Mutating a nanobody against DNA repair protein RadC

The target was the DNA repair protein RadC from an unclassified Clostridium.

Target sequence: MADLKLEKREIVKVIILNSQNVVIKTQTISYGATNSAIIDPKDIFSEAIKIGAPKIILVHNHPSGVSTPSKQDIDFTKKIEQASKIIGIQLLDHIVIGYNEFTSIKSYLLKKEGKEII

Starting nanobody, numbered sequentially: QVQLVESGGGVVQAGGSLRLSCAASGSLDRFNILAWYRQAPGNVRRLVAAITIKYGVLNYEDSVRGRFTISRDNAENTVSLQMNSLKPEDTAIYYCNVNRAFGGFSGGRSSWGQGTQVTVSS

Modelled complex:
Amino acid sequence: MADLKLEKREIVKVIILNSQNVVIKTQTISYGATNSAIIDPKDIFSEAIKIGAPKIILVHNHPSGVSTPSKQDIDFTKKIEQASKIIGIQLLDHIVIGYNEFTSIKSYLLKKEGKEII
Amino acid sequence: QVQLVESGGGVVQAGGSLRLSCAASGSLDRFNILAWYRQAPGNVRRLVAAITIKYGVLNYEDSVRGRFTISRDNAENTVSLQMNSLKPEDTAIYYCNVNRAFGGFSGGRSSWGQGTQVTVSS
């Protein structure tokens, strides 16, 4: 496991939770040559739907080590939030992982835009 | 810096219960996860249970799922591990830990307690 190494590429994971916020599965959605701009919303929700899970968290890393969300990260989060409301699976947050830091996109947008979008 | 003080270890017979407690002194502002790890003789230290600060997300090692419960006092910087249906295989030194990891990604800095012995006799 590369627990002490920075990831060299963007990896997107979905953490699937039960109603008590217990992790029941962590699914890798994207690795290597794939980025968030091409991730289909159905791929985000498919496993949670199969399991019947009520909640997910999105997580991805920035190879740069800087956890500030990009415009693309924010746009993706808003898209998944809209889909989550239709599907009935709550998106708790989208977390960006850097080196020794992380950023909650929910908190970031509240602070910067003065409103919560997830 | 964060100091962690564990308590609640001891000797118990198989099938018994113990409750471990960990008090954190200092700021947790830069950490995300409170966890319990254990190390049996001759083995590496392994995660037992973790809880995140923001959402209370819970993660358990498969061998303890359903038997152990990690919980946090919201008003205190205290994390507890309720251990039920104990087995001889649970015998280990249990360590409290704070770190920045999340969602399977390594988090960098962490702090450890000194450990508390749990011994389960058959």
């Amino acid at each position: 496991m590369a627990d002490l190494k920075l990831e060299k590429r963007e990896i997107v994971k979905v953490i699937i939770l039960n109603s008590q916020n217990v992790v029941i599965k962590t699914q890798t959605i994207s690795y290597g040559a794939t980025n968030s701009a091409i991730i289909d919303p159905k791929d985000i929700f498919s496993e949670a739907i199969k399991i019947g899970a009520p909640k997910i968290i999105l997580v991805h890393n920035h190879p740069s080590g800087v956890s500030t969300p990009s415009k693309q990260d924010i746009d993706f989060t808003k898209k998944i939030e809209q889909a989550s409301k239709i599907i009935g699976i709550q998106l708790l947050d989208h977390i960006v992982i850097g080196y020794n830091e992380f950023t909650s996109i929910k908190s970031y947008l509240l602070k910067k835009e003065g409103k919560e979008i997830i | 810096q964060v100091q962690l003080v564990e308590s609640g270890g001891g000797v118990v017979q198989a099938g018994g219960s113990l409750r471990l407690s960990c008090a954190a002194s200092g700021s947790l502002d830069r950490f995300n996860i409170l966890a319990w790890y254990r190390q049996a003789p001759g083995n590496v230290r392994r995660l037992v249970a973790a809880i995140t600060i923001k959402y209370g997300v819970l993660n358990y090692e498969d061998s303890v799922r359903g038997r152990f419960t990690i919980s946090r006092d919201n008003a205190e910087n205290t994390v507890s591990l309720q251990m039920n249906s104990l087995k001889p295989e649970d015998t280990a030194i249990y360590y409290c830990n704070v770190n920045r990891a999340f969602g399977g990604f390594s988090g960098g800095r962490s702090s450890w307690g000194q450990g508390t012995q749990v011994t389960v006799s058959s």

All structures and binding effects here were model predictions, and experiments might show otherwise.

The first variant combined Val57Ile in the binder's CDR2 with Ala101Gly in CDR3. Val57 had rested against target Leu17, while Ala101 had no lasting contact. Where both mutations were made, predicted affinity climbed sharply. Binder Ile57 reached target Leu17, Asn21 and Ile57, its extra carbon probably filling a largely nonpolar patch, and Gly101 grazed target Phe102. Although binder Lys54 lost its salt bridge to target Asp93, this variant became the current lead.

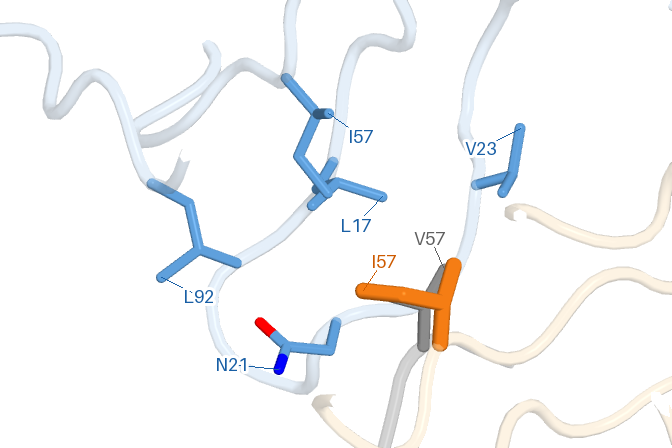
Val57Ile, with the old side chain gray, the new one orange, and target residues including Leu17, Asn21 and Ile57 blue. Here and below, any dashes link polar atoms that lie close in one sampled model; some don't hold up in repeat predictions, and the text doesn't count them.

Phe102Met and Gly107Arg were next made in CDR3. Binder Phe102 had lain against target Ile57, Ile95 and Phe102, and Gly107 had brushed target Lys5. This variant was expected to show much weaker binding than the current lead. It could not be placed reliably on the target, and either the lost ring or the bulky new charge might have been responsible.

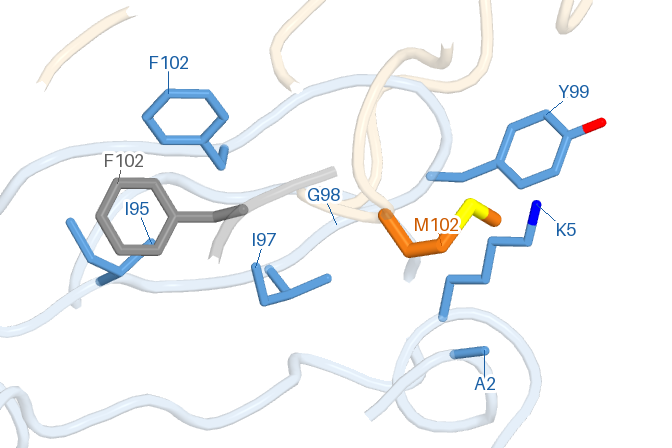
Phe102Met near target Ile95, Ile97 and Phe102.

Ile57Met replaced the binder side chain touching target Leu17, Asn21 and Ile57. Carrying it, the binder was predicted to bind far worse than the current lead. No dependable complex emerged, but flexible methionine plausibly filled the patch less snugly than branched isoleucine.

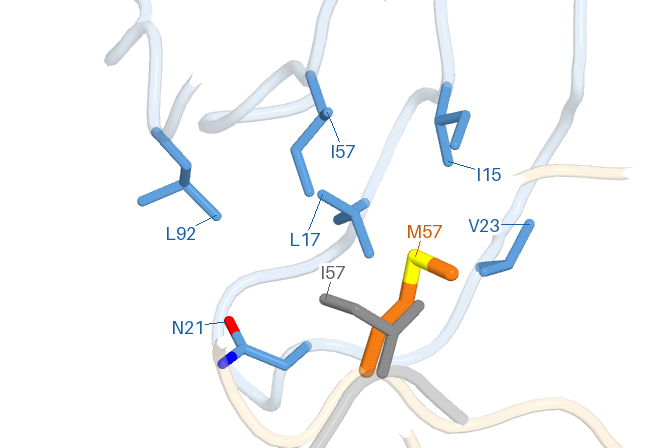
Ile57Met among target Leu17, Asn21 and Ile57.

Asn59Leu was paired with Gly108Ala. Binder Asn59 had leaned on target Val23, and Gly108 had skimmed target Lys5 and Asn100. With these mutations, computed affinity fell steeply. The binding geometry was uncertain, so contacts could not explain the loss.

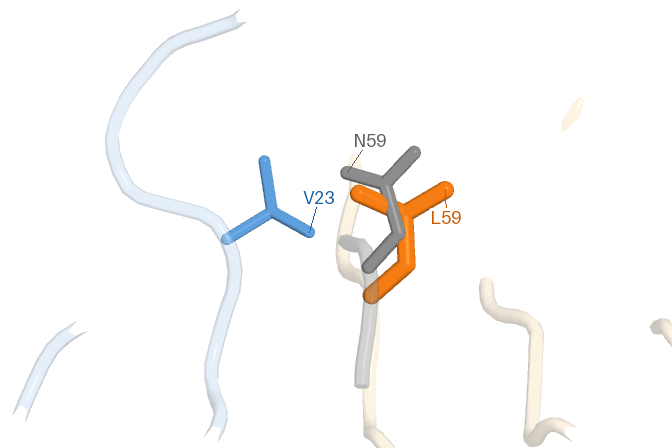
Asn59Leu beside target Val23.

Asn32Asp in CDR1 accompanied Phe105Tyr in CDR3. Binder Asn32 had touched target Phe102, and Phe105 had met target Met1, Ile15 and Thr26. Much weaker binding than the current lead's was predicted. No clear arrangement resulted, though a charge beside an aromatic ring or a hydroxyl among nonpolar groups could each have been costly.

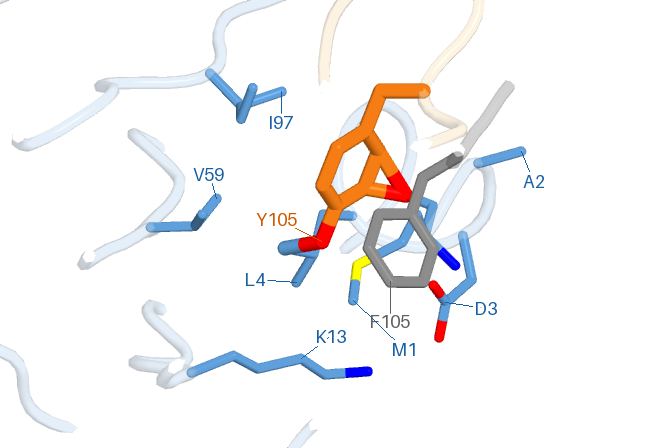
Phe105Tyr near target Met1, Lys13, Val59 and Ile97.

Phe102Leu changed only the binder ring lying against target Ile57, Ile95 and Phe102. With leucine, the binder was modelled as binding far worse than the current lead. It shifted on the target, and Leu102 touched just target Met1 and Ile95. Hydrophobicity alone apparently could not replace the broad ring.

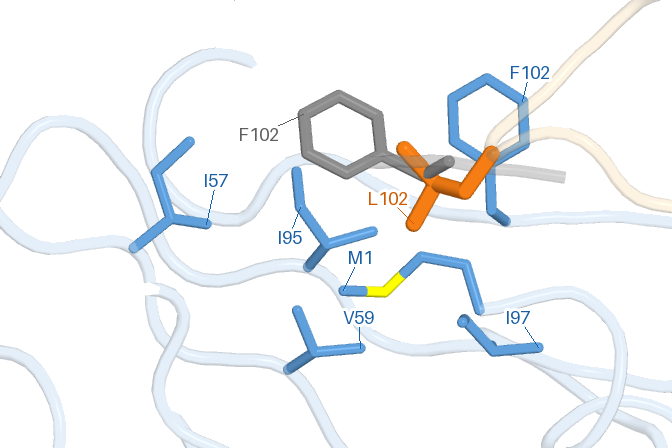
Phe102Leu among target Met1, Ile57, Ile95 and Phe102.

Leu58Trp and Asn59Ile altered neighbors in CDR2. Binder Leu58 had formed backbone hydrogen bonds with target Asn21 and Val23 and touched Val22, while binder Asn59 met target Val23. Where both were replaced, predicted affinity dropped heavily. No trustworthy placement was found; perhaps the added bulk disturbed the close pairing of the backbones.

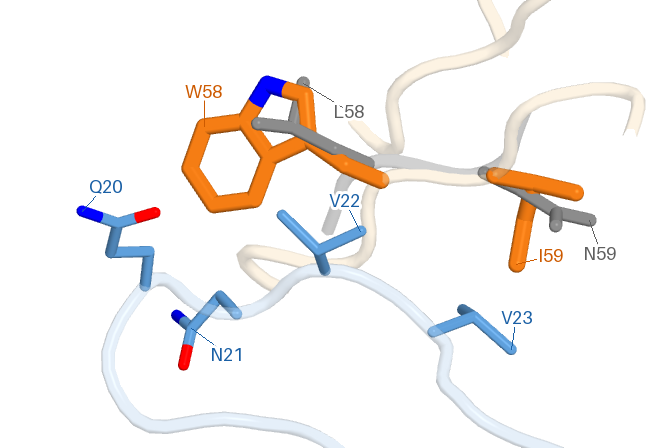
Leu58Trp and Asn59Ile along target Gln20 to Val23.

Ser106Thr came with Gly108Tyr. Binder Ser106 had lightly touched target Met1, Ala2 and Lys5, and Gly108 had brushed target Lys5 and Asn100. The variant was expected to bind on par with the current lead and was not kept. Tyr108 settled against target Tyr99, but Thr106 made no lasting contact and binder Phe105 left target Met1 and Ile15, so gains and losses may have cancelled.

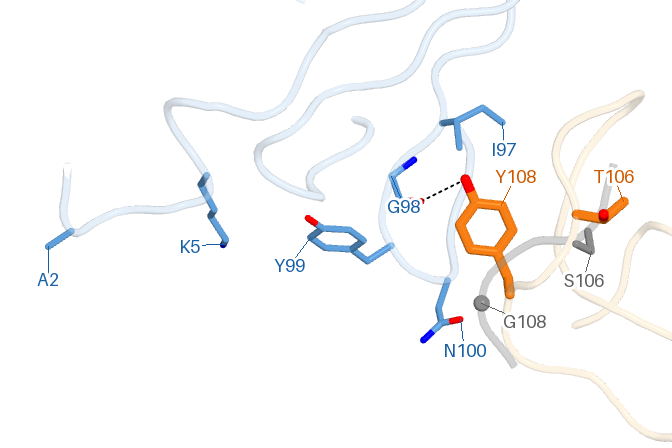
Gly108Tyr and Ser106Thr near target Ala2, Lys5, Tyr99 and Asn100.

Leu58Ile and Phe102Lys changed the binder residue paired with target Asn21 and Val23 and the ring against target Ile57, Ile95 and Phe102. Carrying both, the binder was predicted to bind far worse than the current lead. In the shifted complex, Ile58 kept the old contacts, whereas Lys102 lay against target Glu101 instead. A charge unsuited to the hydrophobic patch was the likelier cause, though neither mutation was tested alone.

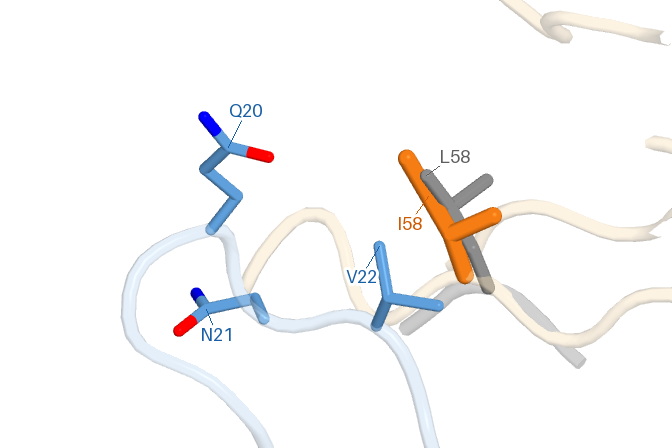
Leu58Ile beside target Gln20, Asn21 and Val22.

Ile57Val restored the binder's original residue where isoleucine had touched target Leu17, Asn21 and Ile57. With this reversal, modelled affinity fell far below that of the current lead. The complex became ill defined, suggesting that the extra carbon mattered, at least with Gly101 present in the binder.

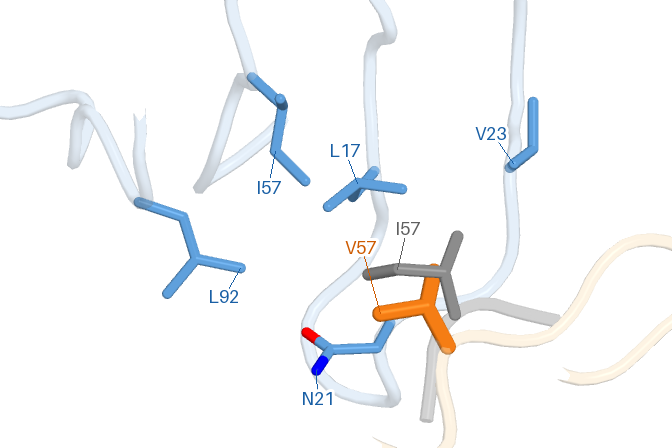
Ile57Val among target Leu17, Asn21 and Ile57.

Tyr55Thr was combined with Gly56Asp. Binder Tyr55 had rested on target Leu92 and Asp93, hydrogen bonding to Asp93 and, through its backbone, to target Asn21, which binder Gly56 grazed. The variant was expected to show far weaker binding than the current lead. Its position was unresolved; threonine may have been too short, or aspartate unwelcome in place of glycine.

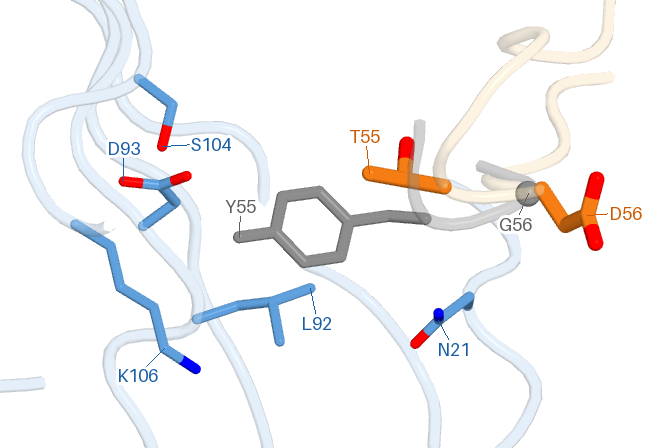
Tyr55Thr and Gly56Asp near target Asn21, Leu92 and Asp93.

Asn32Val replaced the binder amide resting on target Phe102. With valine, the binder was computed to bind much worse than the current lead. Val32 held no steady contact, and binder Phe31 met target Phe102 and Ser104 instead. That apparently did not offset losses elsewhere, including the contact of binder Tyr55 with target Leu92.

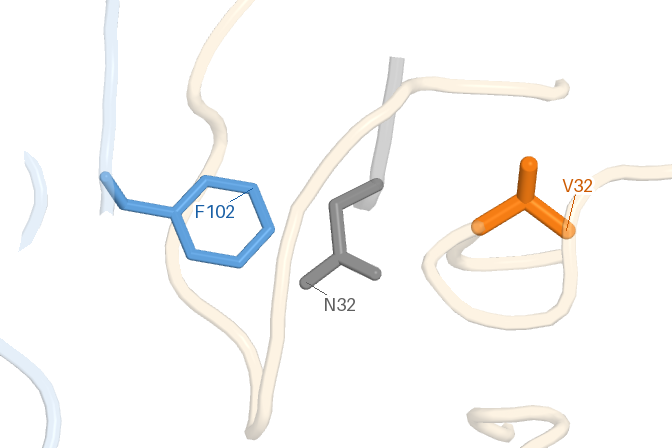
Asn32Val beside target Phe102.

Gly101Leu added a side chain where the binder had only grazed target Phe102. Where it was made, predicted affinity declined sharply. Leu101 gained no real contact, the binder moved, and its Phe102 lost target Ile57. The bulk probably displaced the loop.

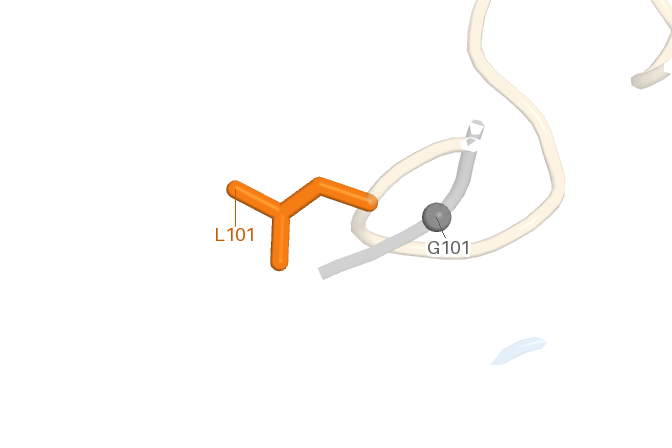
Gly101Leu, with no target residue close enough to be drawn.

Asn32Ala and Tyr55Phe removed the binder amide touching target Phe102 and the hydroxyl of the tyrosine bonded to target Asp93. Binding was predicted to be much weaker than for the current lead. The binder shifted, Ala32 made no lasting contact, and Phe55 still touched target Asp93 but without the hydrogen bond or the contact with target Leu92. Either mutation could have contributed.

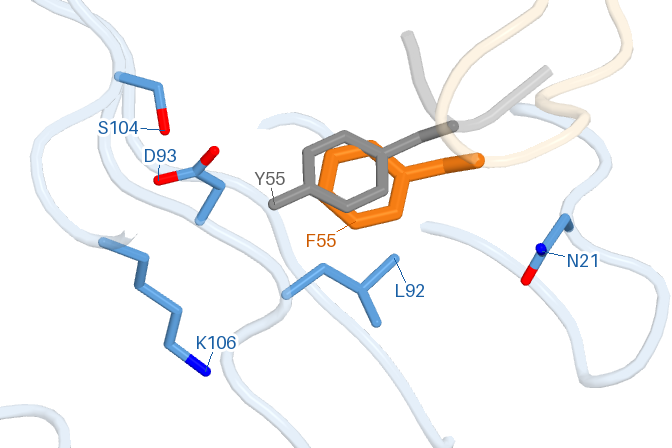
Tyr55Phe near target Asn21, Leu92 and Asp93.

Gly101Ser put a small polar residue at the binder position that skimmed target Phe102. Carrying it, the binder was expected to bind far worse than the current lead. Ser101 found no steady partner, the complex shifted, and binder Phe105 lost target Met1 and Ile15. The loop seemed to need glycine's small size or backbone freedom.

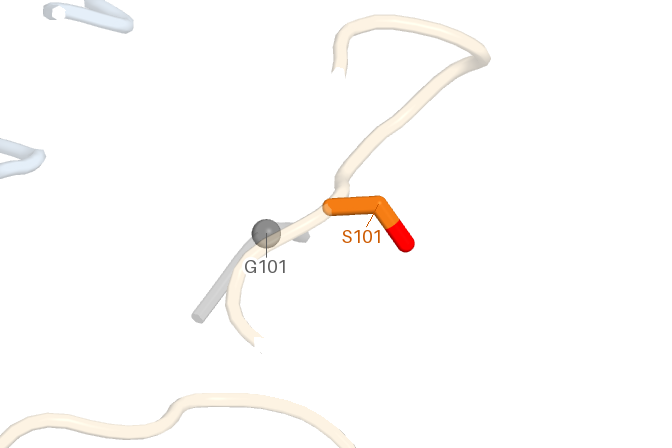
Gly101Ser, with no target residue near enough to be shown.

Phe102Ile set a branched side chain where the binder's ring had met target Ile57, Ile95 and Phe102. With this mutation, computed affinity plunged. No reliable complex was obtained, but the result again suggested a need for the ring.

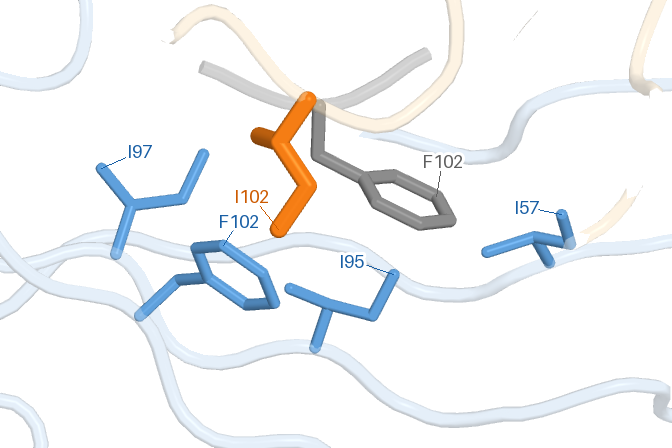
Phe102Ile among target Ile57, Ile95, Ile97 and Phe102.

Gly107Val enlarged a binder residue that had only brushed target Lys5. The variant was predicted to show stronger binding than the current lead, and replaced it. Val107 nestled against target Lys5, Ile97, Asn100 and Glu101. Binder Gly108 gained a backbone hydrogen bond with target Tyr99, while binder Arg109 lost one to target Asn100. Valine likely filled vacant space and steadied the loop.

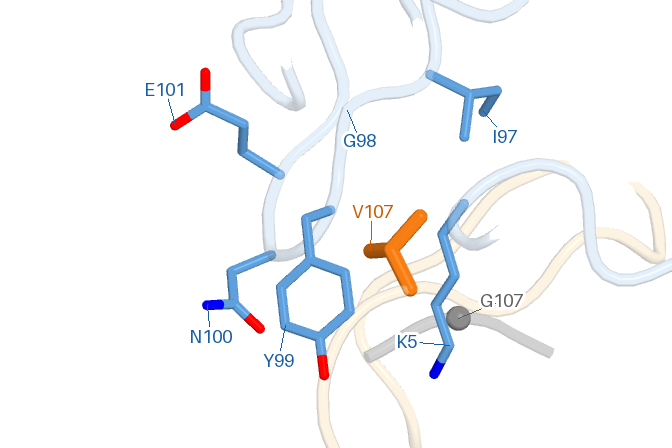
Gly107Val among target Lys5, Ile97, Asn100 and Glu101.

Lys54Gln and Val107Gln were made on this new background. Binder Lys54 had hydrogen bonded to target Ser107, and Val107 had touched target Lys5, Ile97, Asn100 and Glu101. With both glutamines, the binder was modelled as binding worse than the current lead. Gln54 made only glancing contacts, Gln107 kept just target Ile97, and binder Gly108 lost its hydrogen bonds to target Lys5 and Tyr99. Loosening at either site could have explained the decline.

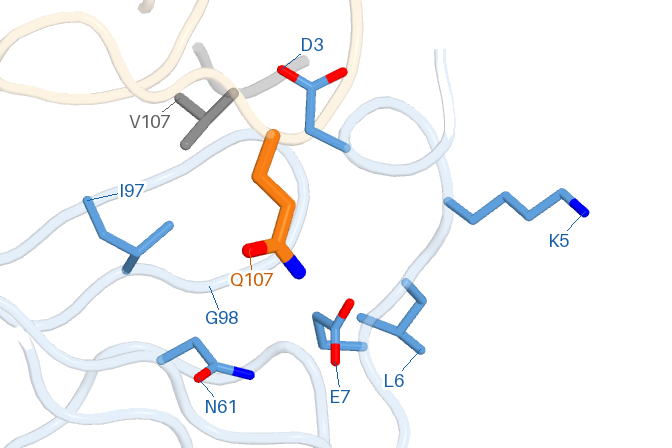
Val107Gln near target Lys5, Ile97 and Gly98.

The best design carried Val57Ile, Ala101Gly and Gly107Val. It was predicted to bind far better than the starting nanobody, through a confidently modelled interface.

Final sequence: QVQLVESGGGVVQAGGSLRLSCAASGSLDRFNILAWYRQAPGNVRRLVAAITIKYGILNYEDSVRGRFTISRDNAENTVSLQMNSLKPEDTAIYYCNVNRGFGGFSVGRSSWGQGTQVTVSS

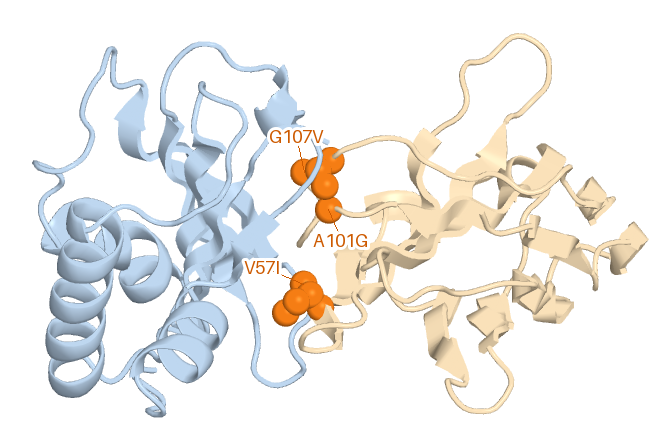
The final complex, with the target pale blue, the binder pale orange and the side chains changed from the start as orange spheres.

The predictions favored an interface carried by the binder's CDR2 and CDR3. In CDR2, they preferred isoleucine to valine or methionine at position 57, against target Leu17 and Ile57. The best design also retained Tyr55 for target Asp93, and Leu58 and Asn59 along target Asn21 to Val23, although these were only changed in double mutants. In CDR1, Asn32 suited target Phe102 better than valine did.

In CDR3, the predictions favored glycine at 101, an aromatic Phe102 on the target's hydrophobic patch around Ile95, and a compact nonpolar Val107 beside target Ile97, with the binder's Phe105 ring and Gly108 backbone adding contacts. They disfavored leucine or serine at binder position 101 and aliphatic or charged replacements at 102, and offered no support for making 105 or 107 more polar.